Mutating a nanobody against a GNAT family N-acetyltransferase

Target, a GNAT family N-acetyltransferase from Planctomycetota: MASVKIDIVGMDELDLIVNLYGQIFQPPQDHAYFRRRLEAHRVSLMMVAELERRPVGFLVGYELRYTTYYAWLIGVLPDARRMGVASQLLEAQEAWCRENDYEMVRFECYNHHRPVLHVALSHGFSIVGIRYDSRTLGNLVIFEKQLREDTA

Starting nanobody binder, numbered sequentially along its chain: QVQLQESGGGLVQAGGSLRLSCAASGSISSDDVMGWYRQAPGKEREFVATINWEGNTNYADSVKGRFTISRDNAKNTVYLQMNSLKPEDTAVYYCAVIDLSPDFSPIPSYYWGQGTQVTVSS

Predicted structure:
């Protein structure tokens, strides 16, 4: 089985994020959209996952508040799904958060997508809230994971 | 990779009825939300109605009681029955498929049809 390679990317490689986003989400967004969001926060993280040297997934997140990191986006190309890419991105993000002294990771997703809910719960996230969006008729589930461990 | 085909628009007198339909094809999940939006000349596109895979619905206040959204999940087709039409209902009507993100994201994706013109004369 081919290994997934995950690298942190900077603003000079924002094109990778923009291109992957446009293949996964609709409508596509431009550089200004991402730059504006990332520049609004003092700390941000971007990662790209490659499968056999092809970019197939990404994540974007940022510091929401002191010691709390917000996992804003994790996306995987349709033809690379069910190969563990999203889980490996999540794990790489968590490792980075621990190395950077974050105590909490927060993210949100819609509840009808059961595989995402299962991945979140199996990785130790807790459901801390739900928001109903009447226009999409969807429930947005709010997850948090405490990273602080009593190991020292 | 989602294709939407609207039909059923046209010219109708005030008080009349029209039925719009929209067939979706391509990479469609049965869990996707479907809906109708409309855009009058010089105005922004506005919400009309949505329906989810379970048949739960929501309507804009301006169309409640007059419009009914329904879907046929086997055909991936959404319908809008428009009754008691008024001149202010004149617009291009757009079918939408709303993909609530399958990954860790709070951002839904919207796929749009080309639109069908509805004109209501007084």
């Amino acid at each position: 089985m081919a290994s997934v390679k995950i690298d942190i990317v900077g603003m000079d490689e924002l094109d990778l994020i923009v291109n992957l986003y446009g293949q996964i989400f609709q409508p596509p967004q431009d550089h200004a959209y991402f730059r504006r969001r990332l520049e609004a926060h003092r700390v941000s993280l971007m990662m790209v996952a490659e499968l056999e040297r092809r970019p197939v997934g990404f994540l974007v997140g940022y510091e929401l508040r002191y010691t709390t990191y917000y996992a804003w986006l994790i996306g995987v190309l349709p033809d690379a799904r069910r190969m563990g890419v999203a889980s490996q991105l999540l794990e790489a993000q968590e490792a980075w958060c621990r190395e950077n002294d974050y105590e909490m990771v927060r993210f949100e997703c819609y509840n009808h997508h059961r595989p995402v809910l299962h991945v979140a719960l199996s990785h130790g996230f807790s459901i801390v809230g739900i928001r109903y969006d009447s226009r999409t008729l969807g429930n947005l589930v709010i997850f948090e994971k405490q990273l602080r461990e009593d190991t020292a | 990779q989602v294709q939407l085909q609207e039909s059923g628009g046209g010219l109708v007198q005030a008080g009349g009825s029209l039925r719009l339909s929209c067939a979706a094809s391509g990479s469609i999940s049965s869990d996707d939300v479907m809906g109708w939006y409309r855009q009058a000349p010089g105005k922004e596109r506005e919400f009309v109605a949505t329906i989810n895979w379970e048949g739960n619905t929501n309507y804009a206040d301006s169309v409640k009681g007059r419009f009914t959204i329904s879907r046929d999940n086997a055909k991936n087709t959404v319908y809008l029955q428009m009754n008691s039409l008024k001149p202010e209902d004149t617009a291009v009507y757009y079918c939408a498929v709303i993909d609530l993100s399958p990954d860790f994201s709070p951002i839904p994706s919207y796929y749009w049809g080309q639109g069908t013109q509805v004109t209501v004369s007084s």

All structures and outcomes here are predictions from a structural model, plausible but untested by experiment.

1. Do Pro102Trp and Ser109Gln, both in CDR3, make this nanobody a weaker binder? The backbone of Pro102 hydrogen-bonds to target His113, while Ser109 touches target Gln26 and hydrogen-bonds to its backbone. Result: Yes, it is predicted to be weaker, so the starting sequence remains the working design. The variant cannot be placed reliably on the target, and neither mutation can be singled out.

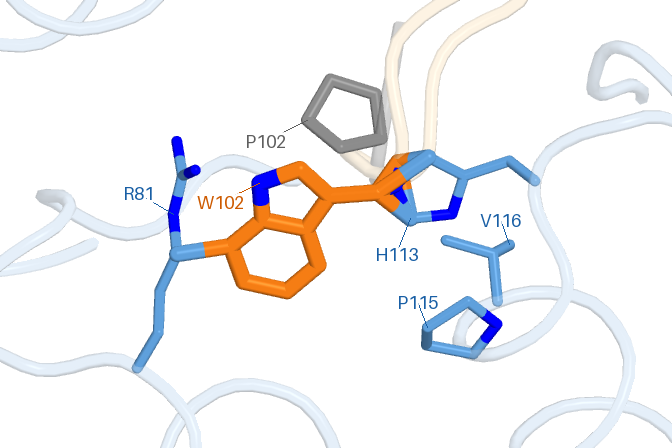
Pro102Trp near target Arg81, His113 and Val116, with the old side chain gray, the new one orange and target residues blue. Each close-up shows one of several predicted models, with close polar atoms joined by dashes; some don't hold up in repeat predictions, and the text doesn't count them.

2. Can the CDR2 variant with Thr50Gly and Asn58Trp out-bind the working design? Thr50 touches target Leu137 and hydrogen-bonds to the backbone of target Arg135; Asn58 bonds to that of target Ser134. Result: No, it is predicted to fall short. Its placement is uncertain, but glycine may leave a gap, tryptophan may be too bulky, or both.

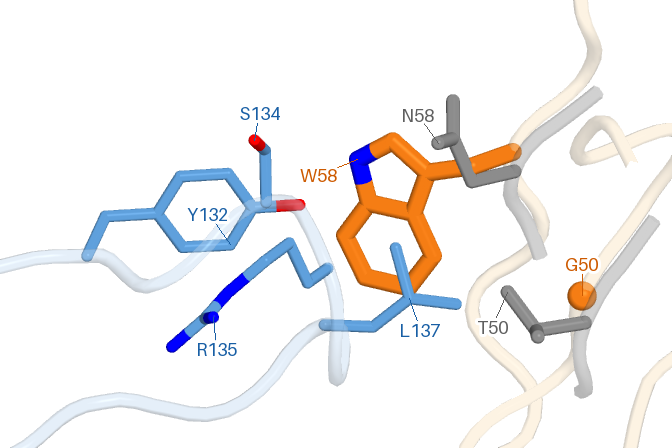
Thr50Gly and Asn58Trp with target Ser134, Arg135 and Leu137.

3. What happens to binding in the Leu100Gly variant? Leu100, in CDR3, rests against target Tyr110, His112 and Thr136. Result: Predicted binding drops sharply. No dependable complex emerges, though losing the side chain probably removes hydrophobic packing and loosens the loop.

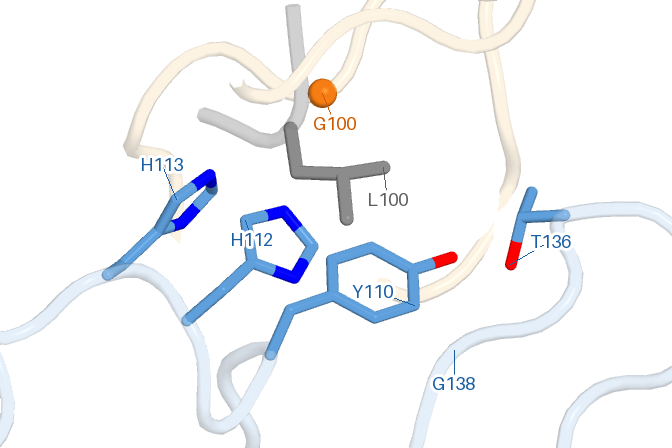
Leu100Gly with target Tyr110, His112 and Thr136.

4. True or false: would Ser105Arg cost the binder some of its binding? Ser105, in CDR3, lies against target Phe25. Result: True, a large loss is predicted. The new contacts are uncertain, but a long, charged arginine may not fit where serine meets the aromatic ring.

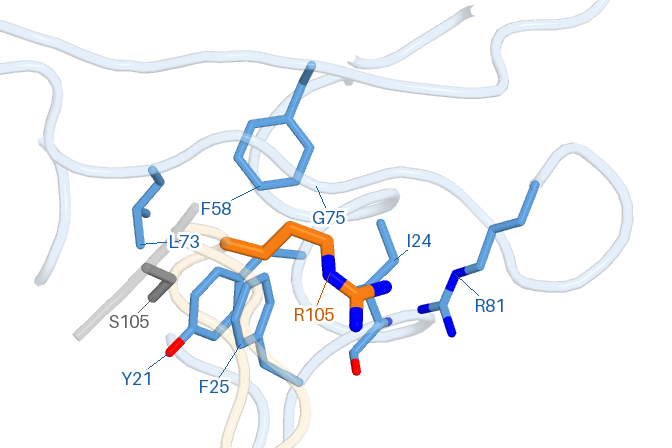
Ser105Arg, overlaid on the earlier design's pose, with target Phe25, Leu73 and Gly75.

5. Does pairing Asn52Tyr with Ser105Arg make the nanobody a weaker binder? Asn52, in CDR2, touches target Leu137, and Ser105 touches target Phe25. Result: Yes, it is predicted to be much weaker, with no trustworthy placement. Arginine alone gives a large loss, so this says little about the tyrosine.

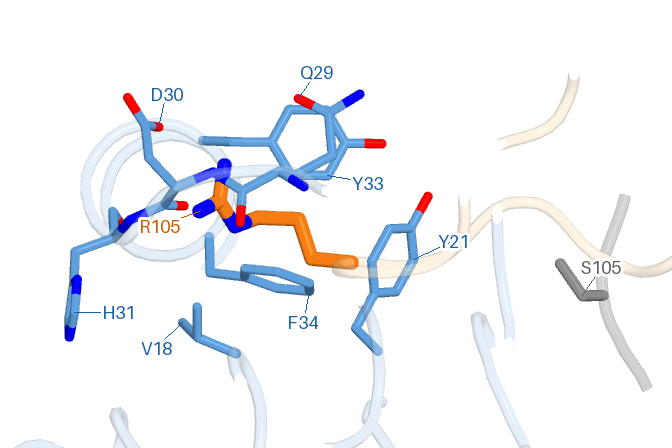
Ser105Arg in the double variant, overlaid on the earlier design's pose, with target Tyr21, Gln29 and Tyr33.

6. Can the Leu100Val variant out-bind the working design? It shortens the side chain that meets target Tyr110, His112 and Thr136. Result: No, its computed binding falls short. The geometry is unresolved, but a milder loss than with glycine suggests that valine supplies part of leucine's packing while lacking its reach.

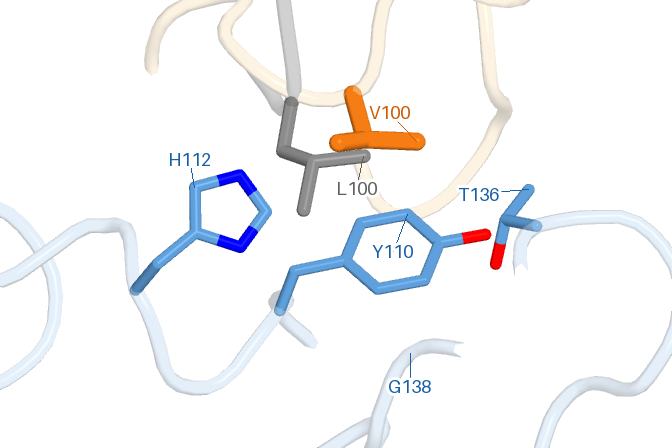
Leu100Val with target Tyr110, His112 and Thr136.

7. What happens to binding in the Ser109Thr variant? It adds a methyl group to the serine that bonds to the backbone of target Gln26. Result: It is expected to go down. The model cannot settle on a complex; branching so near the binder's backbone may hinder the hydrogen bond.

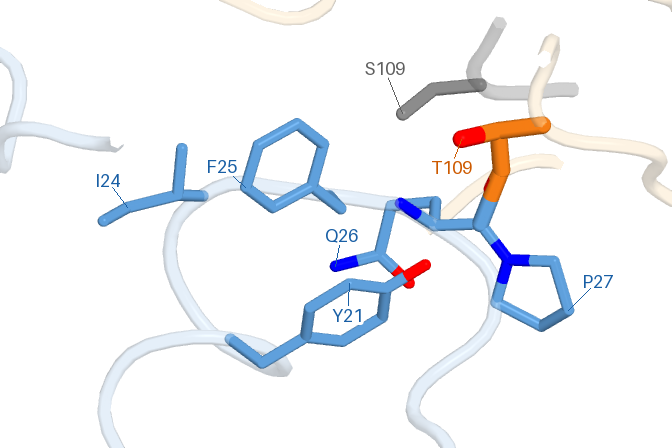
Ser109Thr with target Phe25, Gln26 and Pro27.

8. True or false: would Pro102Ala with Ser109Asn cost some binding? Pro102 bonds through its backbone to target His113, and Ser109 bonds to the backbone of target Gln26. Result: False; a large gain is predicted, and both mutations enter the working design. Asn109 keeps serine's hydrogen bond and contact with Gln26 and also reaches target Phe25, as binder Ala102 and Asp103 now do. Closer packing around that ring may explain the gain, though this variant cannot divide the credit.

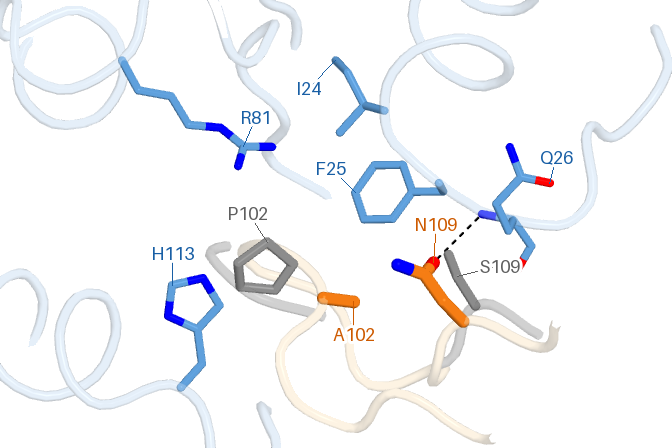
Pro102Ala and Ser109Asn with target Phe25, Gln26 and His113.

9. Does Thr50Val make the nanobody a weaker binder? Thr50 bonds to the backbone of target Arg135 and touches target Leu137. Result: No, it is predicted to be stronger, and Val50 joins the working design. Valine gives up the hydrogen bond but lies against both residues. With a methyl replacing threonine's hydroxyl, it keeps a similar shape and probably suits these nonpolar contacts better.

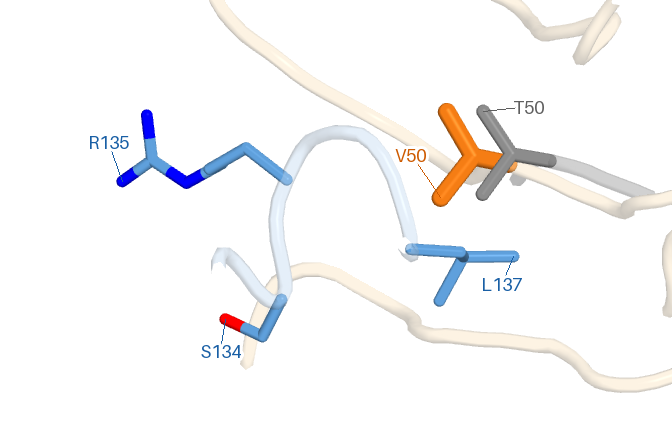
Thr50Val with target Ser134, Arg135 and Leu137.

10. Can the Asp103Ala variant out-bind the working design? Asp103, in CDR3, touches target Phe25 and Gly75 and hydrogen-bonds to the backbone of target Val76. Result: No, it falls short in the prediction. Alanine keeps only the Phe25 contact. Binder Ile107 and Pro108 gain contacts with target Leu73 and Thr136, respectively, but these apparently cannot replace a carboxylate accepting a backbone hydrogen bond.

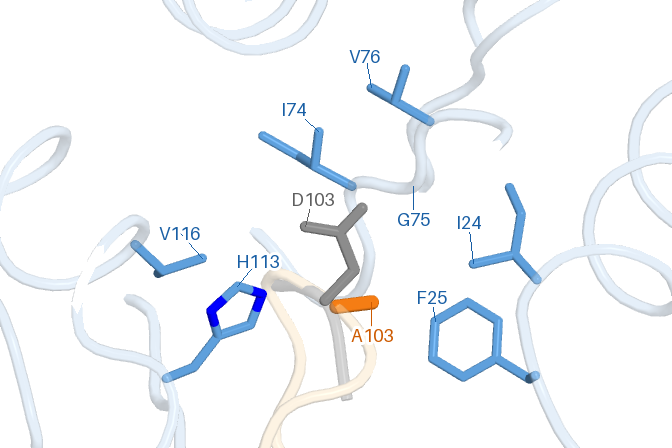
Asp103Ala with target Phe25, Gly75 and Val76.

11. What happens to binding with Val33Pro and Val50Thr? Val33, in CDR1, touches target Thr136, while Val50 meets target Arg135 and Leu137. Result: Modelled binding falls steeply. Pro33 only grazes Thr136, and Thr50 regains its earlier hydrogen bond. Binder Asn58 loses packing against target Ser134, while binder Pro108 gains contact with Thr136. Undoing Val50 probably explains some of the loss, and proline may add to it by distorting the backbone.

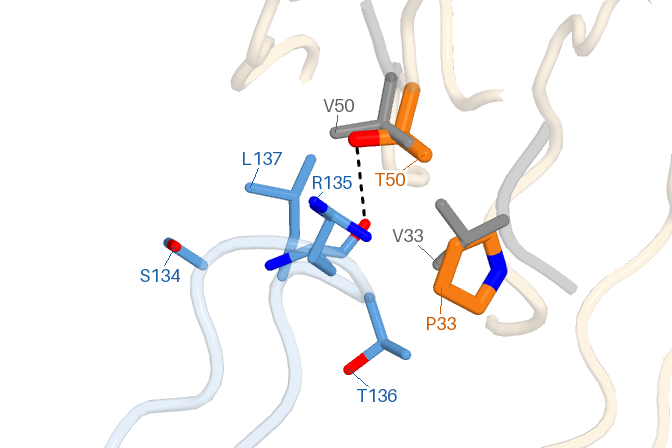
Val33Pro and Val50Thr with target Arg135, Thr136 and Leu137.

12. True or false: would Asp103Ser cost some binding? It puts a shorter polar side chain where aspartate meets target Phe25, Gly75 and Val76. Result: True, a loss is predicted. Serine merely brushes target Ile74, Cys109, His113 and Val116, and the Val76 bond disappears. Binder Ile107 and Pro108 gain the same contacts as with alanine. Polarity alone seems insufficient without aspartate's reach or charge.

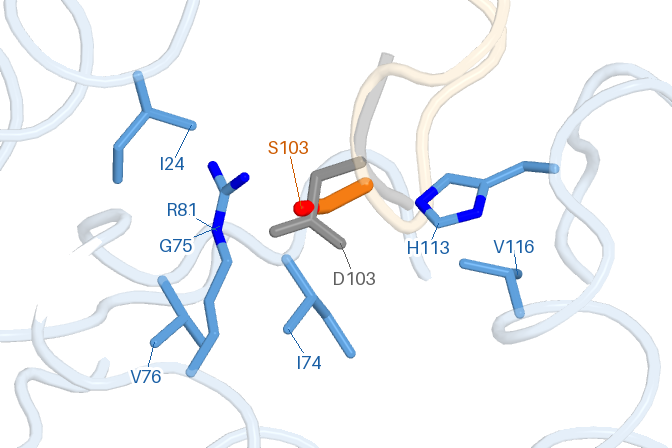
Asp103Ser with target Ile74, Val76, His113 and Val116.

13. Does Val33Leu make the nanobody a weaker binder? Val33 sits against target Thr136. Result: Yes, it is computed to be weaker. Leucine touches both target Thr136 and Leu137, but binder Ile98 loses its contact with Thr136. The larger side chain may gain its contact at a neighbour's expense.

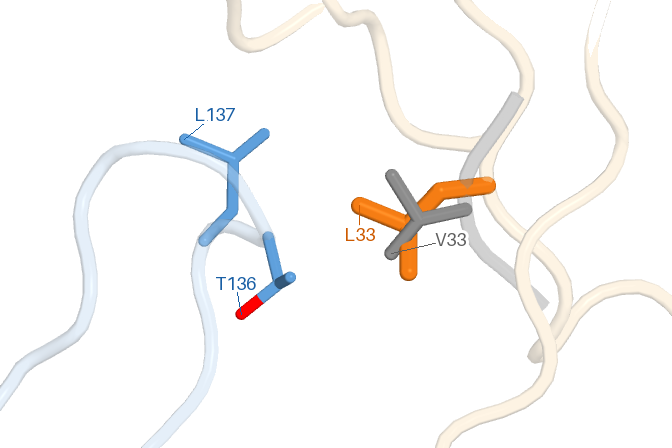
Val33Leu with target Thr136 and Leu137.

14. Can the variant with Asn52Asp and Asp103Ala out-bind the working design? Asn52 touches target Leu137; Asp103 meets target Phe25, Gly75 and Val76. Result: No, it is expected to fall short. Asp52 still touches Leu137, while Ala103 retains only Phe25. Binder Ala102 loses contact with that ring, and binder Ile107 gains target Leu73. Asp103Ala is unfavourable alone and may account for the loss; Asp52 does not rescue it.

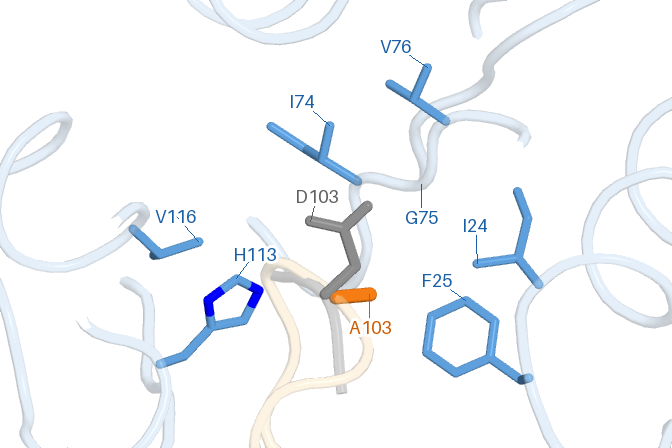
Asp103Ala in the double variant, with target Phe25, Gly75 and Val76.

15. What happens to binding in the Asn109Ser variant? Asn109 lies against target Phe25 and Gln26 and bonds to the latter's backbone. Result: It is predicted to fall a long way. Serine keeps the Gln26 interactions, but neither it nor binder Asp103 reaches Phe25, although binder Pro108 gains target Thr136. Because Ala102 stays, this isolates asparagine's importance, which probably lies in combining the hydrogen bond with packing against the ring.

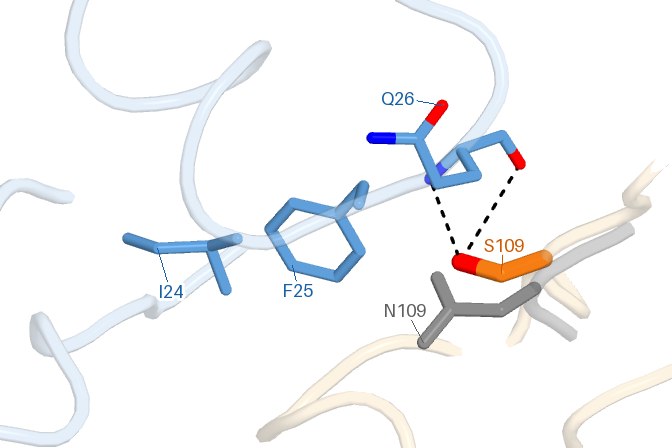
Asn109Ser with target Ile24, Phe25 and Gln26.

16. True or false: would Asn58Tyr cost some binding? Asn58 touches target Ser134 and hydrogen-bonds to its backbone. Result: False; predicted binding improves, and Tyr58 joins the working design. Tyrosine loses the hydrogen bond but rests against both target Ser134 and Arg135, so its broad ring probably offers better packing. The earlier loss with tryptophan here may reflect its greater bulk or the accompanying Thr50Gly.

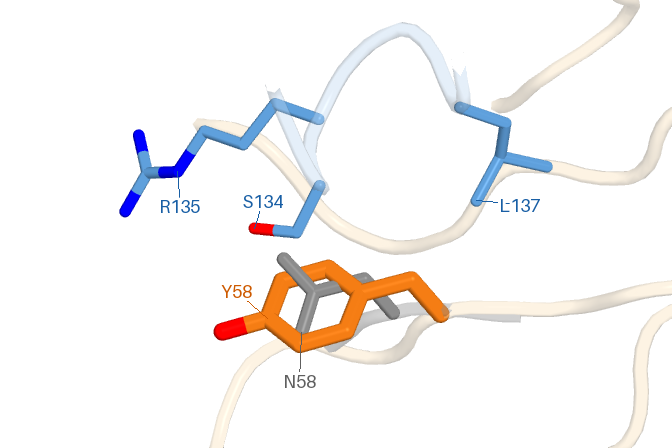
Asn58Tyr with target Ser134, Arg135 and Leu137.

The best design overall carries Thr50Val, Asn58Tyr, Pro102Ala and Ser109Asn. It is predicted to bind far better than the start, and its interface is modelled with confidence.

Final sequence: QVQLQESGGGLVQAGGSLRLSCAASGSISSDDVMGWYRQAPGKEREFVAVINWEGNTYYADSVKGRFTISRDNAKNTVYLQMNSLKPEDTAVYYCAVIDLSADFSPIPNYYWGQGTQVTVSS

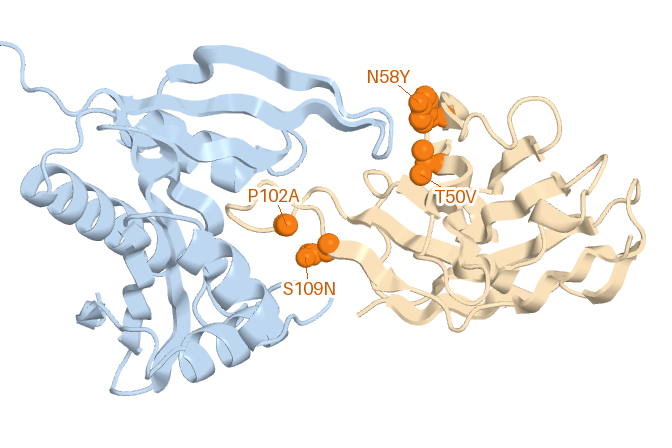
The final complex, with the target pale blue, the binder pale orange and side chains that differ from the start as orange spheres.

What does this target want from a binder? In CDR3, which carries most of the interface, the predictions favour leucine's hydrophobic reach at 100, aspartate at 103 to bond with the backbone of target Val76, a small serine at 105, and asparagine at 109 against target Phe25 and Gln26. Alanine fits at 102, though its own contribution is unknown. Binder Phe104, never mutated, sits among target Ile74, Leu90, Phe107, Val116 and Val119 and looks like a hydrophobic anchor.

Along target Ser134 to Leu137, the predictions favour compact valines at binder positions 33 and 50 and tyrosine at 58, with packing preferred to the original hydrogen bonds at the last two. They argue against shortening binder Leu100 or Asp103, and against leucine at 33, arginine at 105, and serine or threonine at 109.